Engineer: What surface of the target does this nanobody cover?

Analyst: A patch of strands and loops on a winged helix-turn-helix transcriptional regulator from a Candidatus Competibacteraceae bacterium, mixing hydrophobic and charged side chains. Every structure and binding outcome here is an in silico prediction from a model, not a measurement.

Engineer: The target sequence is: MLIKSDYPSDKSGNAEYLLDRSNESLWCDGREIKLRPKLYILLDYMIKNPMRLLTLDELLNKVWPDAYVSPEIIKTYVHDLRKILHDDPDNPRFIVTVRRRGYTFIGRIAIKPAPVEGRPHTHDDPGFHF

The starting nanobody, numbered sequentially rather than by an antibody scheme, is: QVQLQESGGGLVQAGGSLRLSCTASGRTFGIFAMGWFRQAPGKEREFVATVLWIVGIPDYADSVKGRFTISRDNAKNTVYLQMNSLKPEDTAVYYCAATTTGKYGSASDYQYWGQGTQVTVSS

Modelled complex:
């Protein structure tokens, strides 16, 4: 059973960002940003688990399940996500750092689901190209 | 421009409990975190507890962990500090603080401060 995500109070209008699950990319202002596999997994996980503490251990287990990596790698990936999202860690709109514990996702990113298996592809892929 | 008003301080015997409240008013929409600092005579102001406003995640100084609980009521723009198992070394002026930036680990990260409320724990 999927838990419905609880977005912030200002949910009206068009989202600034759209996560495209079929292409593992992020759309902003008609521009497509292809995400590296681990970066996509991290962002998708954060979007699906908003408004709660995502500990370093939880994120390591989700993104690097079969590897023994330093938690410091998460800082690098969060830095990269912040650059893509134009998110200021000192005035965060998307990713809050919880000192010494992990991160919390507080933003709004719309989700374009992957096509259902077996359904015919009858049109161009959605989104814009620039 | 955020104004903070504390209440709930007083005199209590060691082992007792107190509950502090702090209500924010003014332009409160930008509050990122609210919390408590304390200052004993002749000492530096020290971190006690903070809570991230939107998500309710707390953080505590090691010296109060397990004894103090911070919470917030977003509808009332109020943060609470429940102080249990009080010790004479908890005696201090307790200051409510709020920050509108994503930093909340030290006193210099906070832009808004209350007037303080005295907590005195007798042995």
């Amino acid at each position: 059973m999927l838990i419905k995500s609880d977005y912030p109070s200002d949910k009206s209008g068009n989202a600034e960002y759209l996560l495209d699950r079929s292409n593992e990319s992020l759309w902003c202002d008609g521009r497509e940003i292809k995400l590296r596999p681990k970066l996509y997994i991290l962002l998708d996980y954060m979007i699906k688990n908003p408004m709660r503490l995502l500990t370093l251990d939880e994120l390591l287990n989700k993104v690097w399940p079969d590897a023994y990596v330093s938690p410091e790698i998460i800082k690098t990936y969060v830095h990269d996500l912040r650059k893509i999202l134009h998110d200021d860690p000192d005035n965060p709109r998307f990713i809050v750092t919880v000192r010494r514990r992990g991160y919390t996702f507080i933003g709004r990113i719309a989700i374009k689901p992957a096509p259902v298996e077996g359904r015919p592809h009858t049109h161009d892929d959605p989104g814009f190209h620039f | 421009q955020v104004q903070l008003q504390e209440s709930g301080g007083g005199l209590v015997q060691a082992g007792g409990s107190l509950r502090l409240s702090c209500t924010a008013s003014g332009r409160t929409f930008g509050i990122f975190a609210m919390g408590w600092f304390r200052q004993a005579p002749g000492k530096e102001r020290e971190f006690v507890a903070t809570v991230l406003w939107i998500v309710g995640i707390p953080d505590y100084a090691d010296s109060v962990k397990g004894r103090f609980t911070i919470s917030r009521d977003n509808a009332k723009n109020t943060v609470y500090l429940q102080m249990n198992s009080l010790k004479p070394e908890d005696t201090a002026v307790y200051y409510c603080a709020a920050t509108t930036t994503g930093k909340y680990g030290s006193a210099s990260d906070y832009q808004y401060w209350g007037q303080g409320t005295q907590v005195t724990v007798s042995s």

What does arginine in place of the binder's Gly30 do?

Analyst: That CDR1 glycine has no consistent target contact. With arginine, predicted binding is improved. The pose shifts and Arg30 grazes the target's Asp6 and Asn91, too lightly to explain the gain. This variant becomes the reference, the best design so far, on which new substitutions are made.

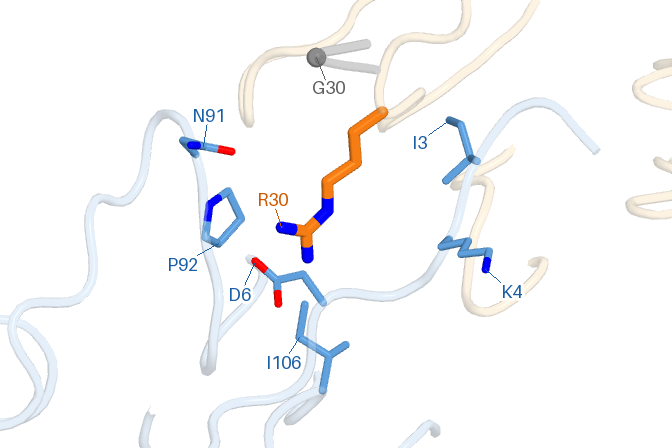
Arginine in place of Gly30 near the target's Asp6 and Asn91, with the old side chain gray, the new one orange and target residues blue. Here and below, any dashes link polar atoms that lie close in one sampled model; the text goes by what most predictions agree on, which may be fewer bonds.

Engineer: And lysine in place of the binder's Ile54?

Analyst: Ile54, in CDR2, rests against the target's Met51. This variant is expected to be a weaker binder. The pose moves, lysine only brushes Met51 and Ile106, and the binder's Val55 loses the target's Thr104. In this setting, hydrophobic packing seems to be given up with no polar partner gained. Ile54 stays.

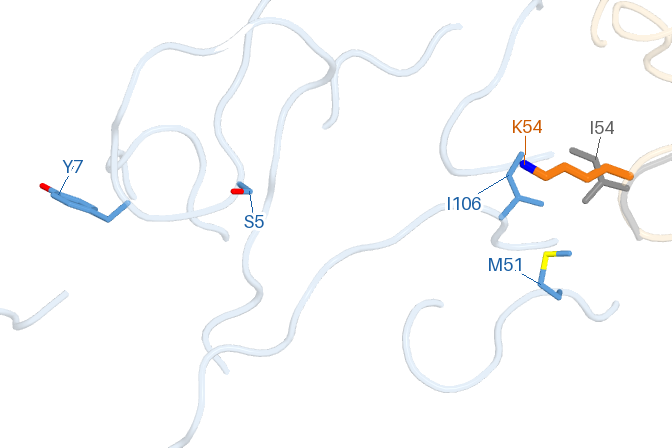
Lysine in place of Ile54, with the target's Met51 and Ile106.

Engineer: What about glutamate in place of the binder's Gly105?

Analyst: This CDR3 glycine just reaches the target's Arg99. The substitution is predicted to diminish binding, so it is dropped. Glu105 lies against Arg99 and hydrogen-bonds to it through its own backbone, but forms no salt bridge. The shifted pose puts the binder's Phe47 against Arg99 and its Lys65 near the target's Arg100, where like charges may repel.

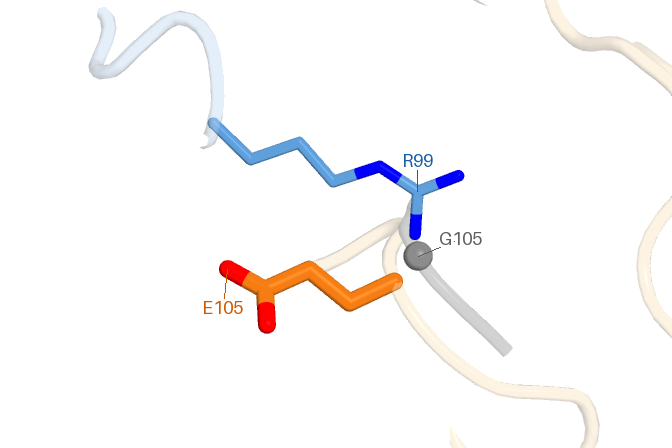
Glutamate in place of Gly105, with the target's Arg99.

Engineer: Suppose the binder has serine in place of Phe29, tryptophan in place of Tyr104 and serine in place of Gly105.

Analyst: Phe29, in CDR1, has no lasting contact. Tyr104, in CDR3, lies along the target's Arg99 and hydrogen-bonds to its backbone, while Gly105 skims that arginine. Predicted binding is greatly reduced, and the model finds no reliable arrangement. Losing the tyrosine's hydrogen bond could matter, but the three effects can't be separated. None is kept.

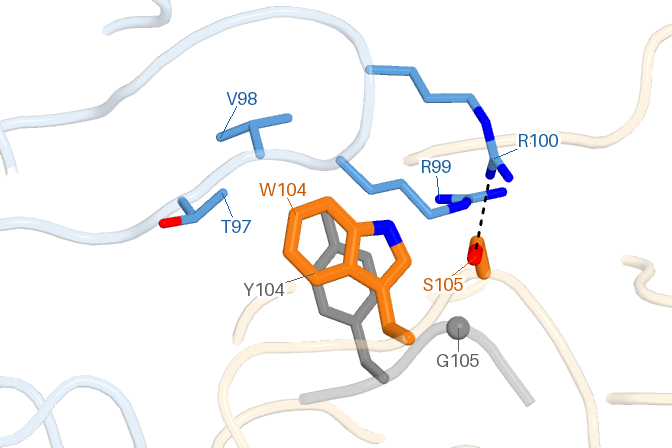
Tryptophan in place of Tyr104 and serine in place of Gly105, with the target's Thr97 to Arg100.

Engineer: How does asparagine in place of the binder's Gly102 fare?

Analyst: Gly102, in CDR3, makes a backbone-to-backbone hydrogen bond with the target's Asp90. The variant is expected to be a much weaker binder, and its placement is uncertain. With the chains so close, this pose may leave little room for a side chain. The reference stands.

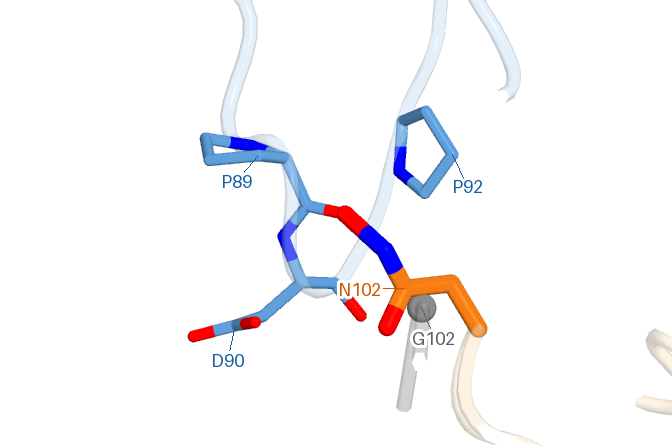
Asparagine in place of Gly102, with the target's Pro89, Asp90 and Pro92.

Engineer: What if the binder takes aspartate in place of Ile57, tryptophan in place of Asp59 and tryptophan in place of Gly102?

Analyst: In CDR2, Ile57 sits on the target's Leu53 and Val98, and Asp59 forms salt bridges with its Arg99 and Arg100. Gly102 has the bond to Asp90. The combination is predicted to diminish binding sharply and is discarded. No dependable structure emerges. A charge on a hydrophobic patch, lost salt bridges and added bulk could each contribute.

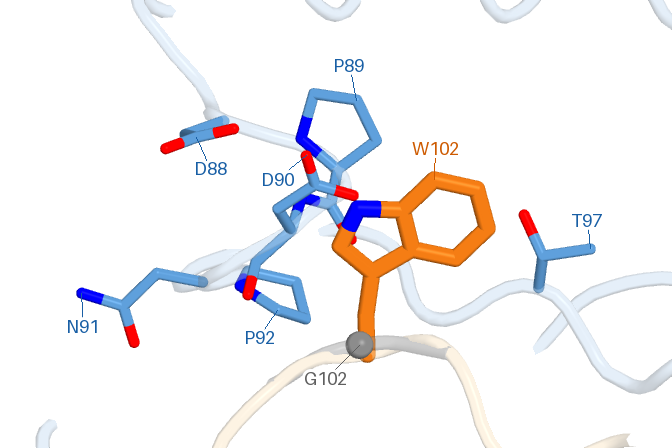
Tryptophan in place of Gly102, laid onto the reference pose, with the target's Asp88 to Pro92 and Thr97.

Engineer: And asparagine in place of the binder's Arg30, with lysine in place of Ile57 and tyrosine in place of Asp59?

Analyst: Arg30 lightly touches the target's Asp6 and Asn91, Ile57 covers Leu53 and Val98, and Asp59 pairs with the two arginines. Predicted binding is heavily reduced, with no settled pose, so the reference holds. Again position 57 becomes charged and position 59 loses its acid, a plausible cause, though neither is tested alone.

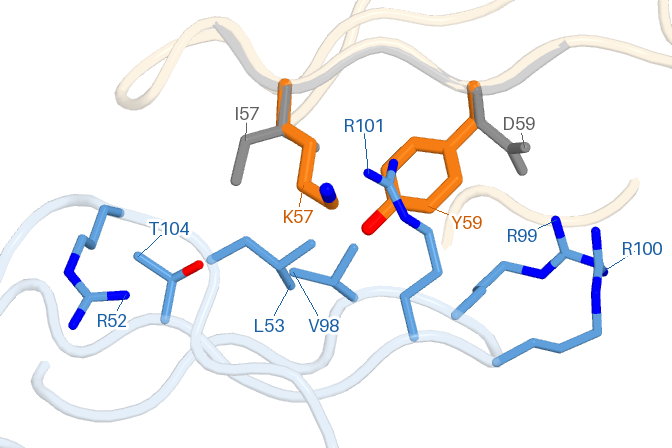
Lysine in place of Ile57 and tyrosine in place of Asp59, laid onto the reference pose, with the target's Leu53 and Val98 to Arg101.

Engineer: What happens with tyrosine in place of the binder's Gly102?

Analyst: The glycine's contact is its backbone bond to the target's Asp90. This variant is expected to be a far weaker binder and is set aside. The model cannot place it with confidence. Perhaps the ring crowds the loop around Asp90.

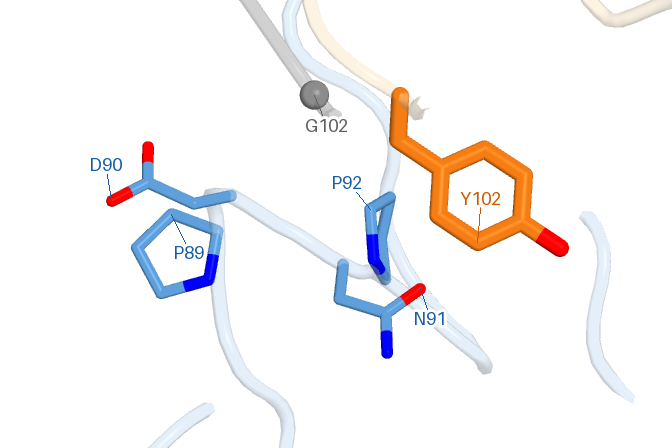
Tyrosine in place of Gly102, with the target's Pro89 to Pro92.

Engineer: And arginine in place of the binder's Tyr104?

Analyst: Tyr104 gives both packing and a hydrogen bond at the target's Arg99. Arginine is predicted to diminish binding severely, leaving no trustworthy pose. It removes the phenol ring and would set a positive charge beside another, so both shape and charge probably count against it. Tyr104 remains.

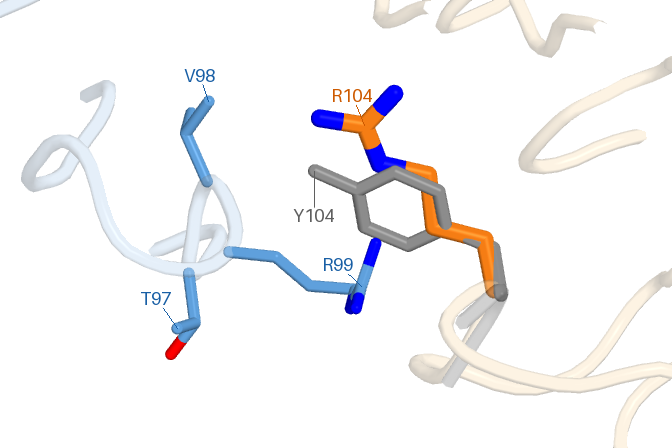
Arginine in place of Tyr104, laid onto the reference pose, with the target's Thr97, Val98 and Arg99.

Engineer: What about a binder with tyrosine in place of Phe32, lysine in place of Ile54 and asparagine in place of Gly102?

Analyst: Phe32, in CDR1, leans on the target's Pro92 and Val96, Ile54 on Met51, and Gly102 bonds to Asp90. Predicted binding is greatly improved, and this variant becomes the reference.

The pose shifts. Tyr32 contacts the target's Asp90 and Pro92 and hydrogen-bonds to the Thr97 backbone. Lys54 hydrogen-bonds to Asn91 and the Pro92 backbone, while Asn102 keeps a bond from its own backbone to Asp90. The binder's Leu52 gains the target's Val98, and its Val55 trades Met51 for Val96.

Lys54 and Asn102 each lowered predicted binding alone, so the substitutions appear to depend on one another. The new pose may give lysine partners and asparagine room, but no single substitution can take the credit.

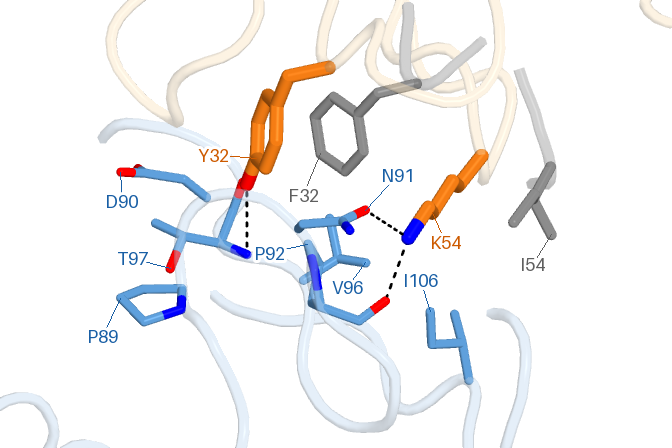
Tyrosine in place of Phe32 and lysine in place of Ile54, with the target's Pro89 to Pro92, Val96 and Thr97.

Engineer: How about isoleucine in place of the binder's Leu52?

Analyst: Leu52, in CDR2, now lies against the target's Val98. Predicted binding is essentially unchanged. Isoleucine reaches both Val96 and Val98, suggesting that either hydrophobic shape serves. The reference keeps leucine.

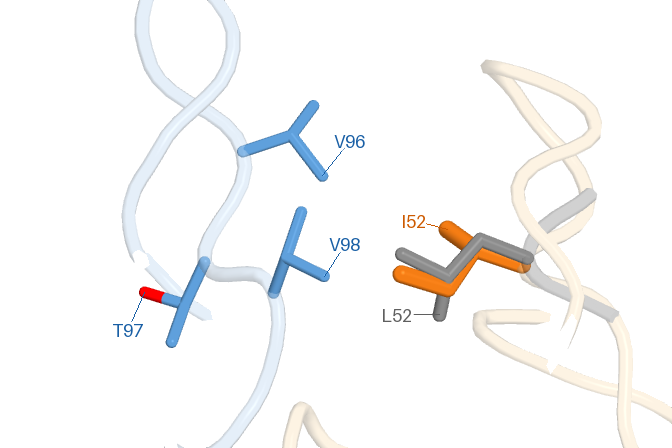
Isoleucine in place of Leu52, with the target's Val96, Thr97 and Val98.

Engineer: And histidine in place of the binder's Lys54?

Analyst: Lys54 hydrogen-bonds to the target's Asn91 and the Pro92 backbone. The histidine variant is expected to be a much weaker binder, with no convincing placement. A shorter, stiffer side chain may miss those partners. Lysine stays.

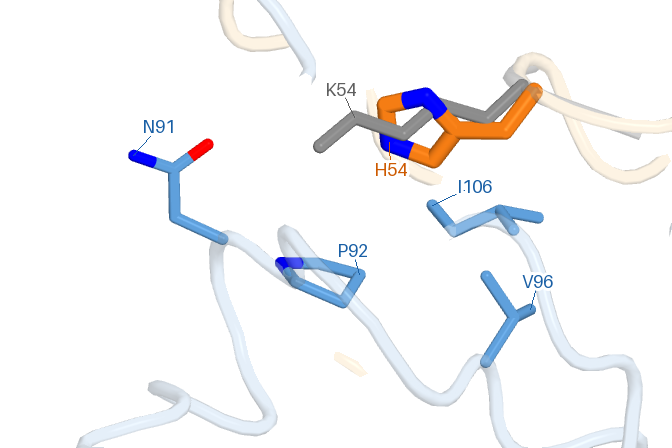
Histidine in place of Lys54, with the target's Asn91, Pro92, Val96 and Ile106.

Engineer: What does asparagine in place of that Lys54 do?

Analyst: The same two hydrogen bonds are at stake. Predicted binding is steeply reduced and the pose is unresolved, so it is not adopted. Polarity alone seems insufficient without lysine's reach or charge.

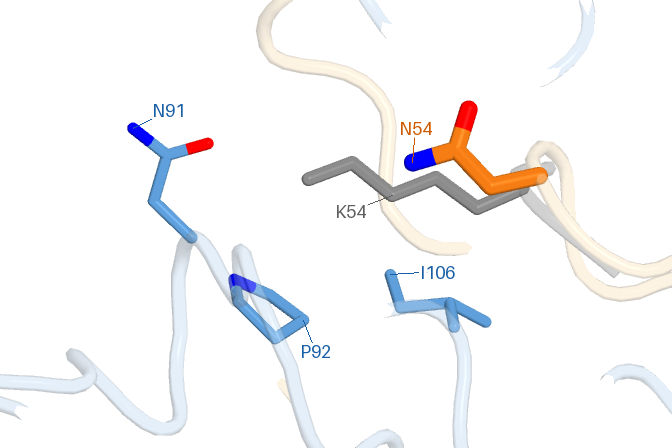
Asparagine in place of Lys54, with the target's Asn91, Pro92 and Ile106.

Engineer: And isoleucine in place of Lys54, restoring the starting residue?

Analyst: Lysine's contacts are again with the target's Asn91 and Pro92. The substitution is predicted to diminish binding, though less than histidine or asparagine. Isoleucine nestles against Pro92 and Ile106, which may partly offset the lost hydrogen bonds. Lysine, disfavored earlier, is preferred alongside Tyr32 and Asn102, and is retained.

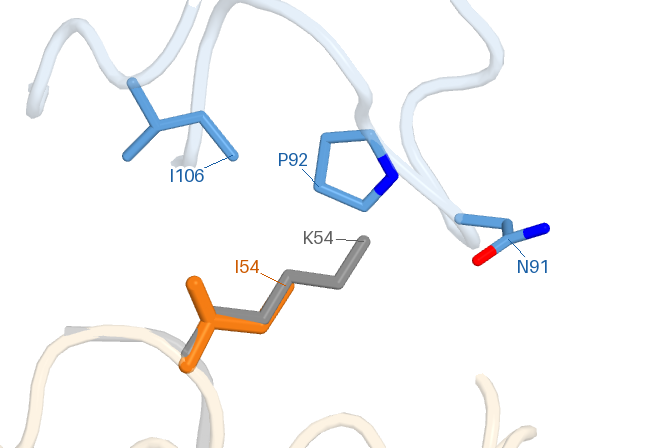
Isoleucine in place of Lys54, with the target's Asn91, Pro92 and Ile106.

Engineer: What about glutamate in place of the binder's Gly105, on this reference?

Analyst: The glycine has only a glancing contact with the target's Arg99. This time glutamate is predicted to boost binding, and it is kept. It lies against Arg99 and Arg100 and forms a salt bridge with Arg100. That pairing was absent in the earlier background, which probably explains the reversal.

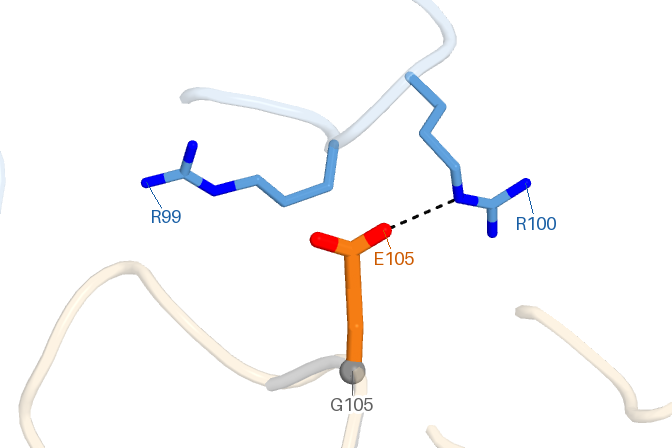
Glutamate in place of Gly105, with the target's Arg99 and Arg100.

Engineer: Which design is best overall?

Analyst: That last variant, carrying Arg30, Tyr32, Lys54, Asn102 and Glu105. Its interface is confidently modelled, and it is expected to be a far stronger binder than the start. Its sequence is: QVQLQESGGGLVQAGGSLRLSCTASGRTFRIYAMGWFRQAPGKEREFVATVLWKVGIPDYADSVKGRFTISRDNAKNTVYLQMNSLKPEDTAVYYCAATTTNKYESASDYQYWGQGTQVTVSS

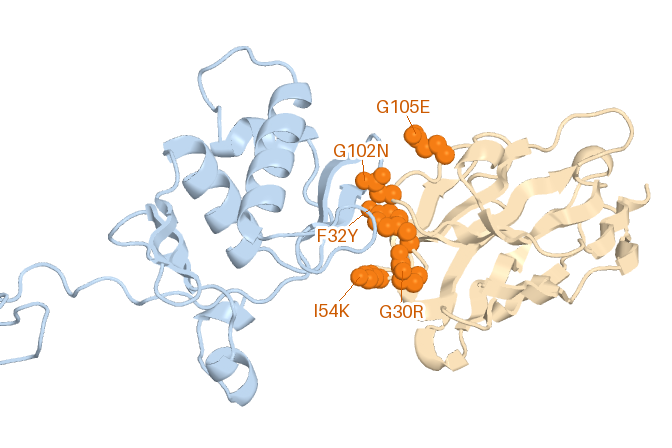
The final complex, with the target pale blue, the binder pale orange and side chains that differ from the start as orange spheres.

Engineer: So what does this target want from a binder?

Analyst: The predictions favor three features. First, hydrophobic side chains at binder positions 52, 55 and 57 cover the target's Leu53, Val96, Val98 and Thr104, while the backbone of the binder's Pro58 bonds to the target's Arg101.

Second, the target's Arg99 and Arg100 suit acids and a tyrosine. The binder's Asp59 and Glu105 pair with Arg100, and its Tyr104 lies along Arg99.

Third, the target's loop from Asp90 to Pro92 suits well-placed polar groups. The binder's Tyr32 packs there and bonds to the target's Thr97, its long Lys54 reaches Asn91 and Pro92, its Thr101 rests on Asp90, and its Asn102 links Asp90 and Arg99.

The predictions disfavor arginine at binder position 104, shorter polar residues at 54 and aromatic bulk at 102, at least where it was tried. Less certainly, they argue against a charge at 57 or losing the acid at 59. They also favor judging substitutions in context, since Lys54, Asn102 and Glu105 all belong to the best design, yet each lowered predicted binding when first tried alone.